# Tuning a minibinder for an MSMEG_0570 family protein

The target is an MSMEG_0570 family nitrogen starvation response protein from Gammaproteobacteria.

Target sequence: MPEVRFRVRWPDHQQTLCYSPSSTIKDALRLNHPYGVSEFVQRCTAALEHASARVAQKYGMGCGQALAQITVIQSRARPFMDDPDARITVEHFED

Starting binder: SNAEALRALFETYRRALEHPEDEALVRAALSYSVMMFEYTLREQGETPEERRAIIEVLERYRRQFYERVDDATSDSVRRLVEERIREMRRAAQ

A model of the two together, with the target as the first chain:
Amino acid sequence: MPEVRFRVRWPDHQQTLCYSPSSTIKDALRLNHPYGVSEFVQRCTAALEHASARVAQKYGMGCGQALAQITVIQSRARPFMDDPDARITVEHFED
Amino acid sequence: SNAEALRALFETYRRALEHPEDEALVRAALSYSVMMFEYTLREQGETPEERRAIIEVLERYRRQFYERVDDATSDSVRRLVEERIREMRRAAQ
């Protein structure tokens, strides 16, 4: 599956460009849907770990860029984790 | 492109894991991984906190590779890569 990038709008209105080594992340994230912070992090983590595991099945080692992306998402989410009204949205997939 | 560079890295890991006694292949895989770490930091690490977090993840990833090849890899290769990682960590502060 080809890699894809996705644009994320954070609760403070910042936008970041995130990376996945597999377009299968499109199956985990709906466009223009306001996710709660914990759910967004969980969906991204699961999808990126899955993508990395598929790389590991083929090559013996997973995808370091995917693992780094998980960490960046967790770091950016941290200020909002205690806000039950905070929402995160995927605004665009770029291939 | 990034996709081409990643494929080359993954293929080099595969070859090194198939022939862990081949120090040149193990060294090549580690060299590629350092290059991809640097690229990842440039593309994803916007703040010092993010850069430190990325380095921690990539160090764990590198250690998983070492564990799969450890009895065949010379200490000199391991030390060289560890020094390179320390340099990246200092630069990321």

All structures and binding effects here are computed rather than measured, so they may be mistaken.

## Around the target's Gly64 to Val72

Round 1 is L58Y, which is predicted to enhance affinity over the starting design. Leu58, in the binder's third helix, rests against the target's Gly64. Tyrosine keeps that contact and adds a hydrogen bond to the backbone of the target's Gln65. Glycine leaves its main chain exposed, which probably suits a flat ring with a polar tip.

Elsewhere, binder Glu50 reaches the target's Val72 and binder Val57 reaches Ala68. Binder Leu6 and Thr40 let go of Gln65, and binder Tyr61 leaves Leu67. This variant becomes the reference, the best design so far, on which the next replacement is made.

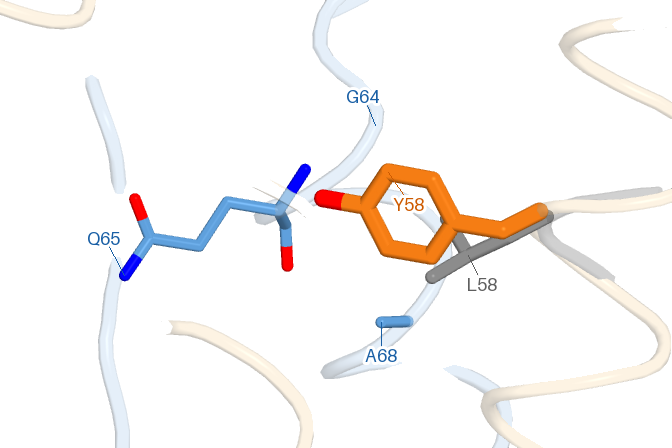
L58Y beside the target's Gly64, Gln65 and Ala68, with the old side chain in gray, the new one in orange and target residues in blue. Each close-up shows one of several predicted models, with close polar atoms joined by dashes; some don't hold up in repeat predictions, and the text doesn't count them.

In round 2, the computed outcome for Q44S is a loss against the reference. Gln44, in the binder's second helix, lies against the target's Gln69, whereas serine only grazes Gln69 and Val72, probably because it is too short. Binder Met36 and Tyr39 pick up the target's Gln65, but binder Asn2 loses its hydrogen bond to that residue. Gln44 stays.

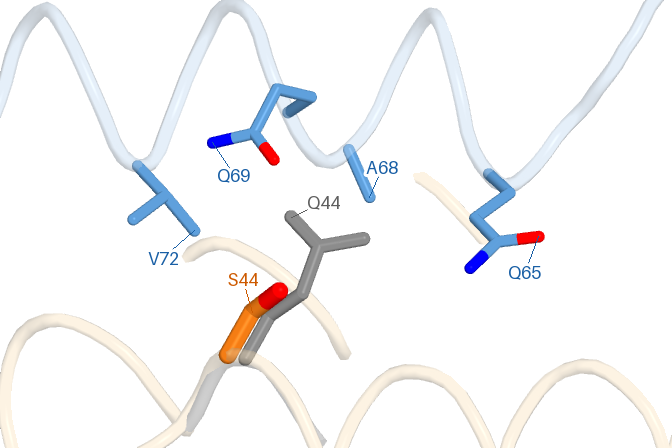
Q44S with the target's Gln65, Ala68, Gln69 and Val72.

With I54T in place for round 3, the binder is predicted to underperform the reference by a wide margin. Ile54, in the third helix, covers the target's Ala68 and Val72, and threonine hardly reaches either. A smaller, more polar side chain likely leaves this hydrophobic patch poorly covered. Binder Thr40 regains the target's Gln65, evidently without compensating, so Ile54 is kept.

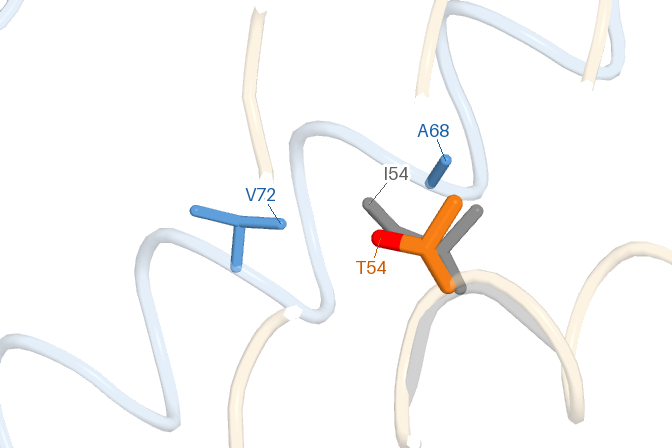
I54T opposite the target's Ala68 and Val72.

## The target's Tyr59 to Cys63 and the edges of the site

Round 4 combines F10L and Y61F, and one would expect this variant to bind much more weakly than the reference. Phe10, in the binder's first helix, touches the target's Met1, Val55, Tyr59 and Cys63. Binder Tyr61, in the third helix, lies along the target's Met61, Gly62 and Gly64 and hydrogen bonds to the Gly62 backbone.

The variant cannot be placed reliably on the target, so there are no new contacts to inspect. Losing the ring at 10, the hydroxyl at 61, or both could be responsible. Neither replacement is kept.

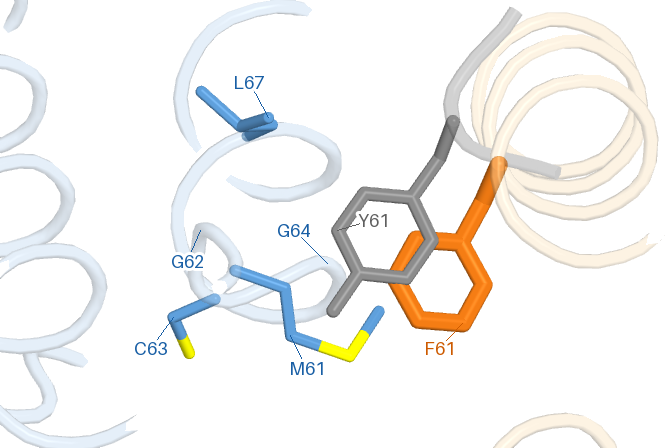
Y61F near the target's Met61, Gly62, Cys63, Gly64 and Leu67.

Round 5, L6G with E50D, is predicted to reduce affinity relative to the reference. Leu6, in the binder's first helix, touches the target's Tyr19, while glycine makes no lasting contact and tends to destabilize helices. In the third helix, Asp50 trades Glu50's contact with the target's Val72 for a salt bridge to Arg76.

Binder Met36 and Tyr39 gain contact with the target's Gln65, but binder Asn2 loses its hydrogen bonds to Glu3 and Gln65. The new salt bridge does not carry the pair, though I can't say which replacement does the harm. Both are dropped.

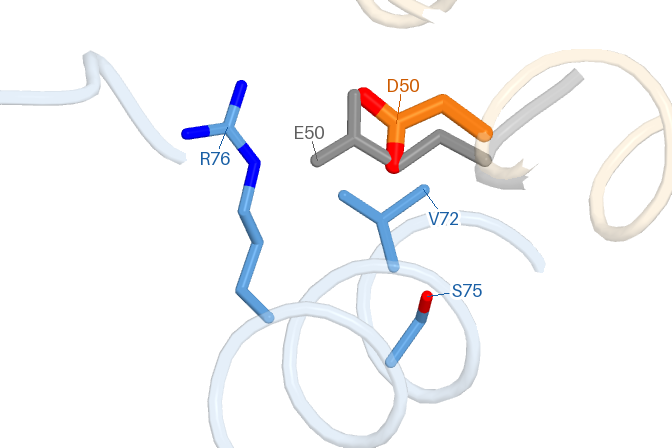
E50D with the target's Val72, Ser75 and Arg76.

For E46K in round 6, the predicted result against the reference is a wash. Glu46 sits in a binder loop and just brushes the target's Thr16, and lysine finds no consistent partner. Since the charge reverses with little effect, this position probably contributes little. The reference keeps Glu46.

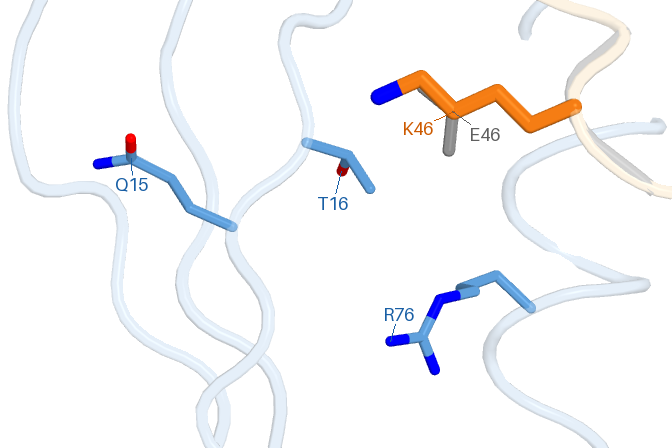
E46K near the target's Gln15, Thr16 and Arg76.

In round 7, the binder carrying V57L appears in the prediction to fall short of the reference. Val57, in the third helix, meets the target's Leu67, Ala68 and Thr71. Leucine holds the first two but loses Thr71. Both side chains are hydrophobic, so shape is the likely issue, with valine's compact branch fitting this spot better. Val57 stays.

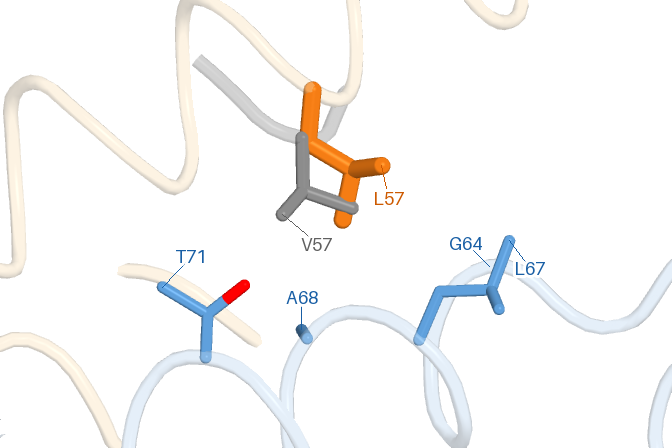
V57L against the target's Gly64, Leu67, Ala68 and Thr71.

Round 8 pairs R14L with F65L, and the expectation is far weaker binding than the reference. Arg14, in the binder's first helix, lies against the target's Tyr59, and Phe65, in the third, against the target's Met61. Arginine can lay its long chain and flat end over a ring, and phenylalanine is a good partner for methionine. Leucine reproduces neither shape, but no trustworthy arrangement of the complex emerges, and the two effects can't be separated. Both original residues remain.

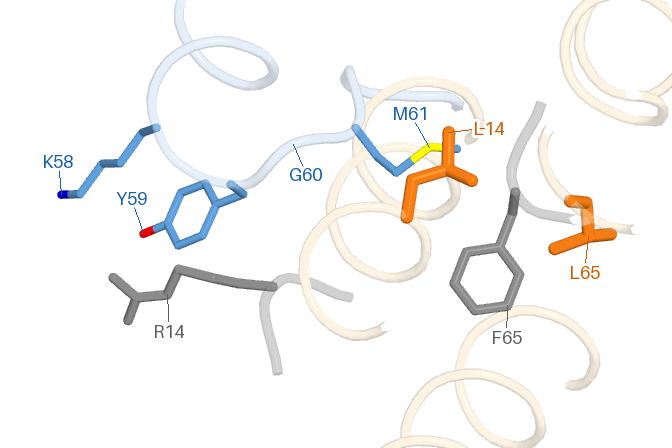
R14L and F65L laid onto the earlier design's pose, with the target's Lys58, Tyr59, Gly60 and Met61.

Round 9 tests E46F, which is predicted to lower affinity compared with the reference. Where the binder's loop glutamate only skims the target's Thr16, phenylalanine reaches Val72. Meanwhile, binder Gln44 loses its contact with the target's Gln69, and binder Asn2 its hydrogen bond to Gln65. Lysine is tolerated here, so the cost probably comes from the bulky ring disturbing the fit rather than from the lost negative charge. Glu46 stays.

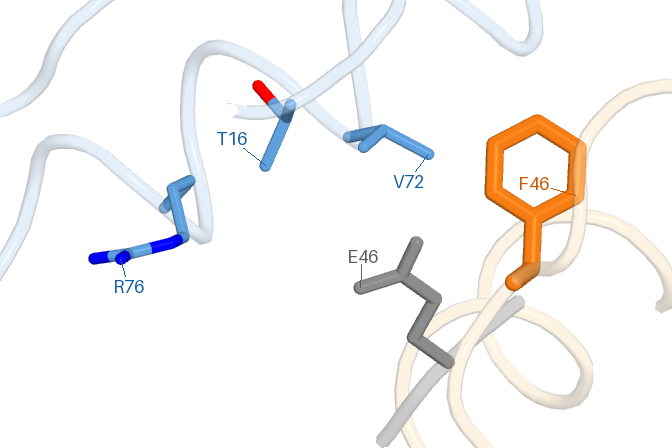
E46F with the target's Thr16, Val72 and Arg76.

## The binder's third helix

Round 10 brings A53L and Y61M together, and the modelled outcome is a gain over the reference. Binder position 53 touches the target's Thr71 as either alanine or leucine, though leucine offers more surface. At binder position 61, methionine gives up tyrosine's contact and hydrogen bond with the target's Gly62. It keeps the target's Met61 and Gly64 and adds Cys63 and Leu67, perhaps because a flexible chain can follow this surface closely.

Binder Arg14 also gains a backbone-to-backbone hydrogen bond with the target's Tyr59. Binder Met36 reaches Gln65 and binder Gln44 reaches Ala68, while binder Val57 loses Thr71. Neither replacement can take sole credit, but the Gly62 hydrogen bond is evidently dispensable in this combination. Both enter the new reference.

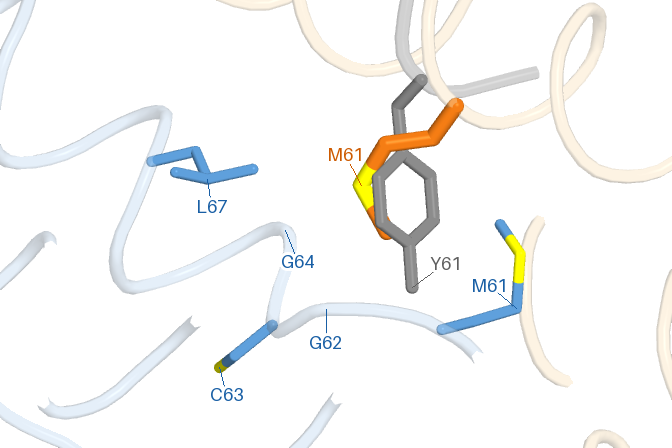
Y61M with the target's Met61, Gly62, Cys63, Gly64 and Leu67.

With I54V in round 11, the binder is predicted to trail the reference badly. Binder Ile54 spans the target's Ala68 and Val72, and with valine there the complex has no dependable modelled arrangement. Valine is hydrophobic and just one carbon smaller. Taken with the threonine result, this suggests that the position needs isoleucine's reach and that polarity alone is not the explanation. Ile54 is retained.

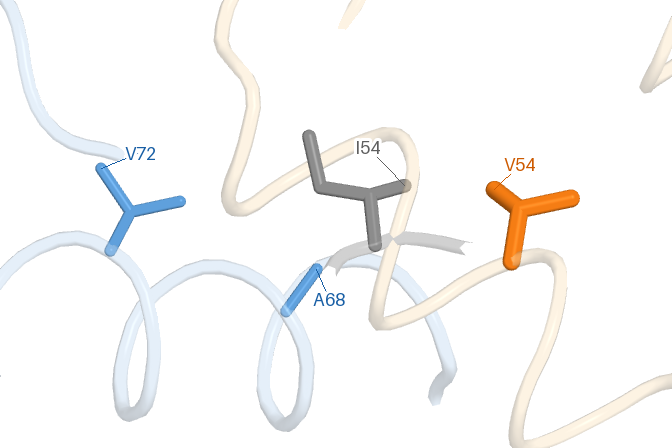
I54V laid onto the earlier design's pose, opposite the target's Ala68 and Val72.

One would expect round 12's R62M variant to bind more tightly than the reference. Neither arginine nor methionine at this third-helix position makes a lasting contact with the target. Elsewhere, binder Tyr39 loses a hydrogen bond to the target's Arg5, and binder Gln44 and Ile54 lose contact with Ala68. The contacts don't explain the gain, and an effect on the binder's own packing is only a guess. Met62 joins the reference.

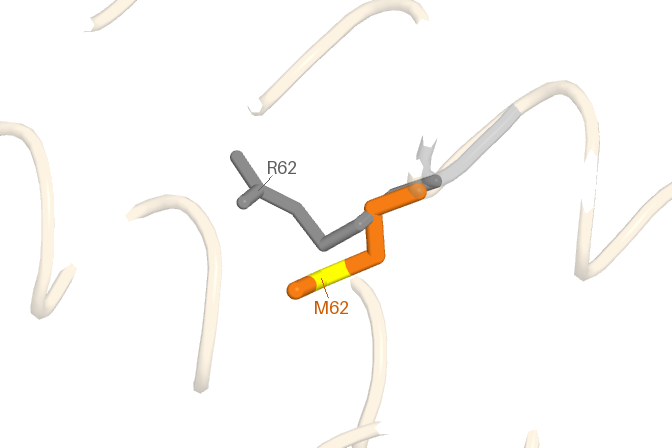
R62M, with no target residue close enough to be drawn.

## The binder's first helix

Round 13, Y13Q, is predicted to preserve the reference's affinity. Tyrosine and glutamine at this first-helix position both lean on the target's Met61, so an aromatic ring seems unnecessary for that contact. Neighboring binder Arg14 loses its backbone hydrogen bond to the target's Tyr59 with no clear net cost. The reference keeps Tyr13.

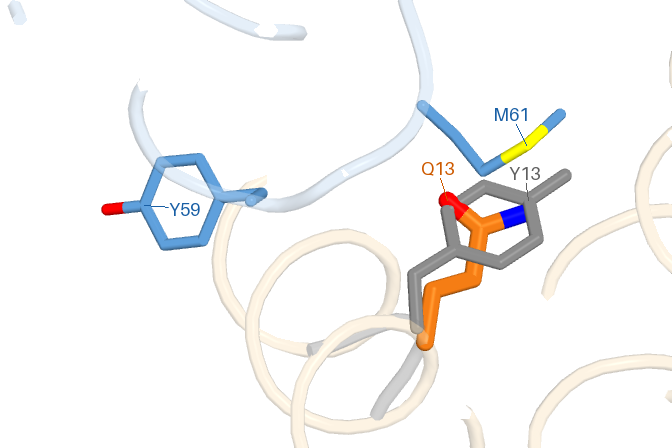
Y13Q beside the target's Tyr59 and Met61.

In round 14, the computed outcome for L6Q is a draw with the reference. By now, binder Leu6 only brushes the target's Glu3, Tyr19, Cys63 and Gln65. Glutamine forms hydrogen bonds to Tyr19 and Gln65, but such bonds replace ones made with water, which may be why they bring no net benefit. Leu6 stays.

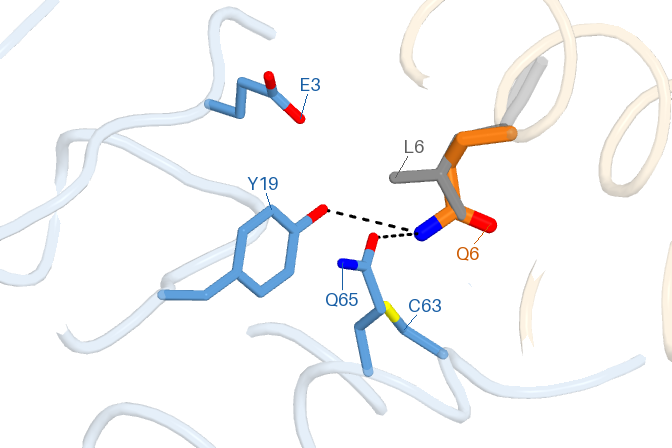
L6Q among the target's Glu3, Tyr19, Cys63 and Gln65.

With A3K and Y13F in round 15, the binder appears weaker than the reference in the prediction. Near the binder's N-terminus, Ala3 grazes the target's Glu3, whereas lysine settles against Pro2. Binder Phe13 keeps tyrosine's contact with the target's Met61.

Binder Tyr39 regains its hydrogen bond to the target's Arg5, and binder Gln44 its contact with Ala68. Against that, binder Asn2 loses its bond to Gln65, and binder Arg14 its backbone bond to Tyr59. The latter also disappears with Y13Q without evident harm, so it is unlikely to be the whole explanation. Neither replacement is isolated, and both are discarded.

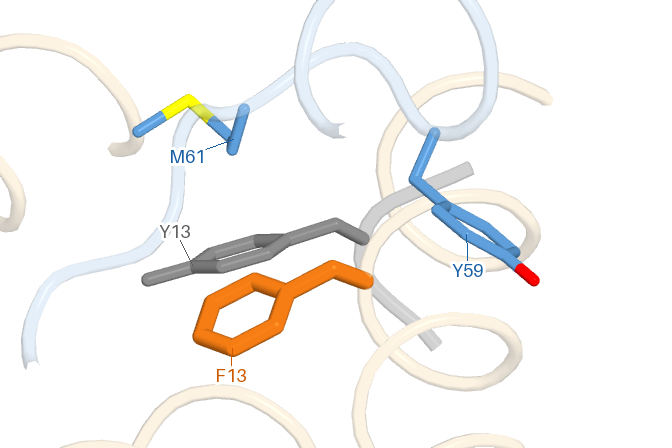
Y13F beside the target's Tyr59 and Met61.

Round 16 combines L6Q with Q64K, and one would expect binding about as tight as the reference's. Binder Gln6 again replaces leucine's glancing contacts with hydrogen bonds to the target's Tyr19 and Gln65. In the binder's third helix, Lys64 rests on the target's Met61, which Gln64 only skims. Binder Glu43 adds a hydrogen bond to Gln65, and binder Glu49 a salt bridge to Arg78. Since L6Q alone is also neutral, the lysine seems to add little despite the extra contacts. The reference is unchanged.

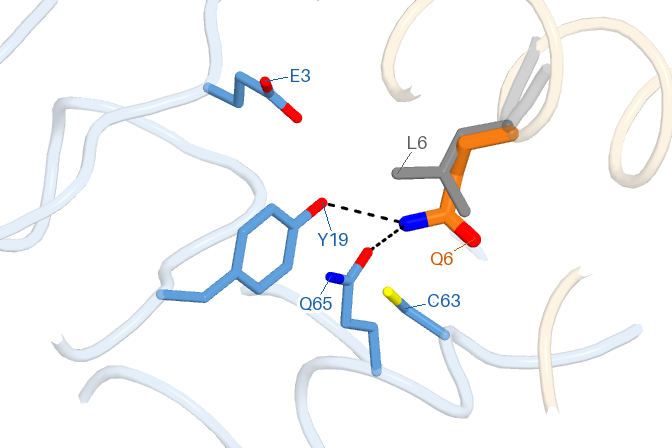
L6Q, from the pair with Q64K, among the target's Glu3, Tyr19, Cys63 and Gln65.

## The interface as a whole

The best design is the round 12 reference, carrying A53L, L58Y, Y61M and R62M. It is predicted to bind far better than the starting design, and its interface is modelled with confidence.

Final binder: SNAEALRALFETYRRALEHPEDEALVRAALSYSVMMFEYTLREQGETPEERRLIIEVYERMMRQFYERVDDATSDSVRRLVEERIREMRRAAQ

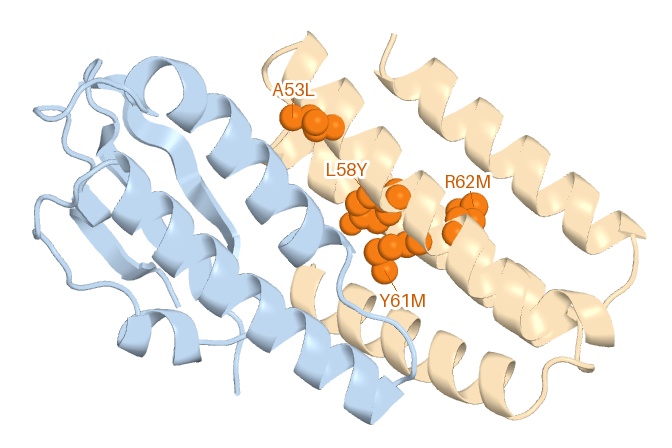
The whole final complex, with the target in pale blue, the binder in pale orange and the side chains that differ from the start as orange spheres.

The predictions favor a close, mostly hydrophobic fit between the binder's third helix and the target's stretch from Met61 to Val72. They prefer isoleucine at binder position 54 against the target's Val72, compact valine at 57 against Leu67 and Ala68, and tyrosine at 58, lying over Gly64 and bonding to the Gln65 backbone. Binder Leu53 and Met61 are favored as a pair, and Met62 helps for reasons the contacts don't reveal.

Around that core, the predictions favor a long polar side chain, glutamine, at binder position 44 facing the target's Gln69. They also support keeping binder Phe10 and Arg14 against the target's Tyr59 and Phe65 against its Met61, although these are tested only in pairs. Binder positions 6 and 13 accept glutamine, and 46 accepts either charge.

By these predictions, avoid shortening the side chains at binder positions 44 and 54, putting leucine at 57, or placing a bulky ring at 46. Extra hydrogen bonds and salt bridges at the edges bring no clear predicted gain in the variants tried.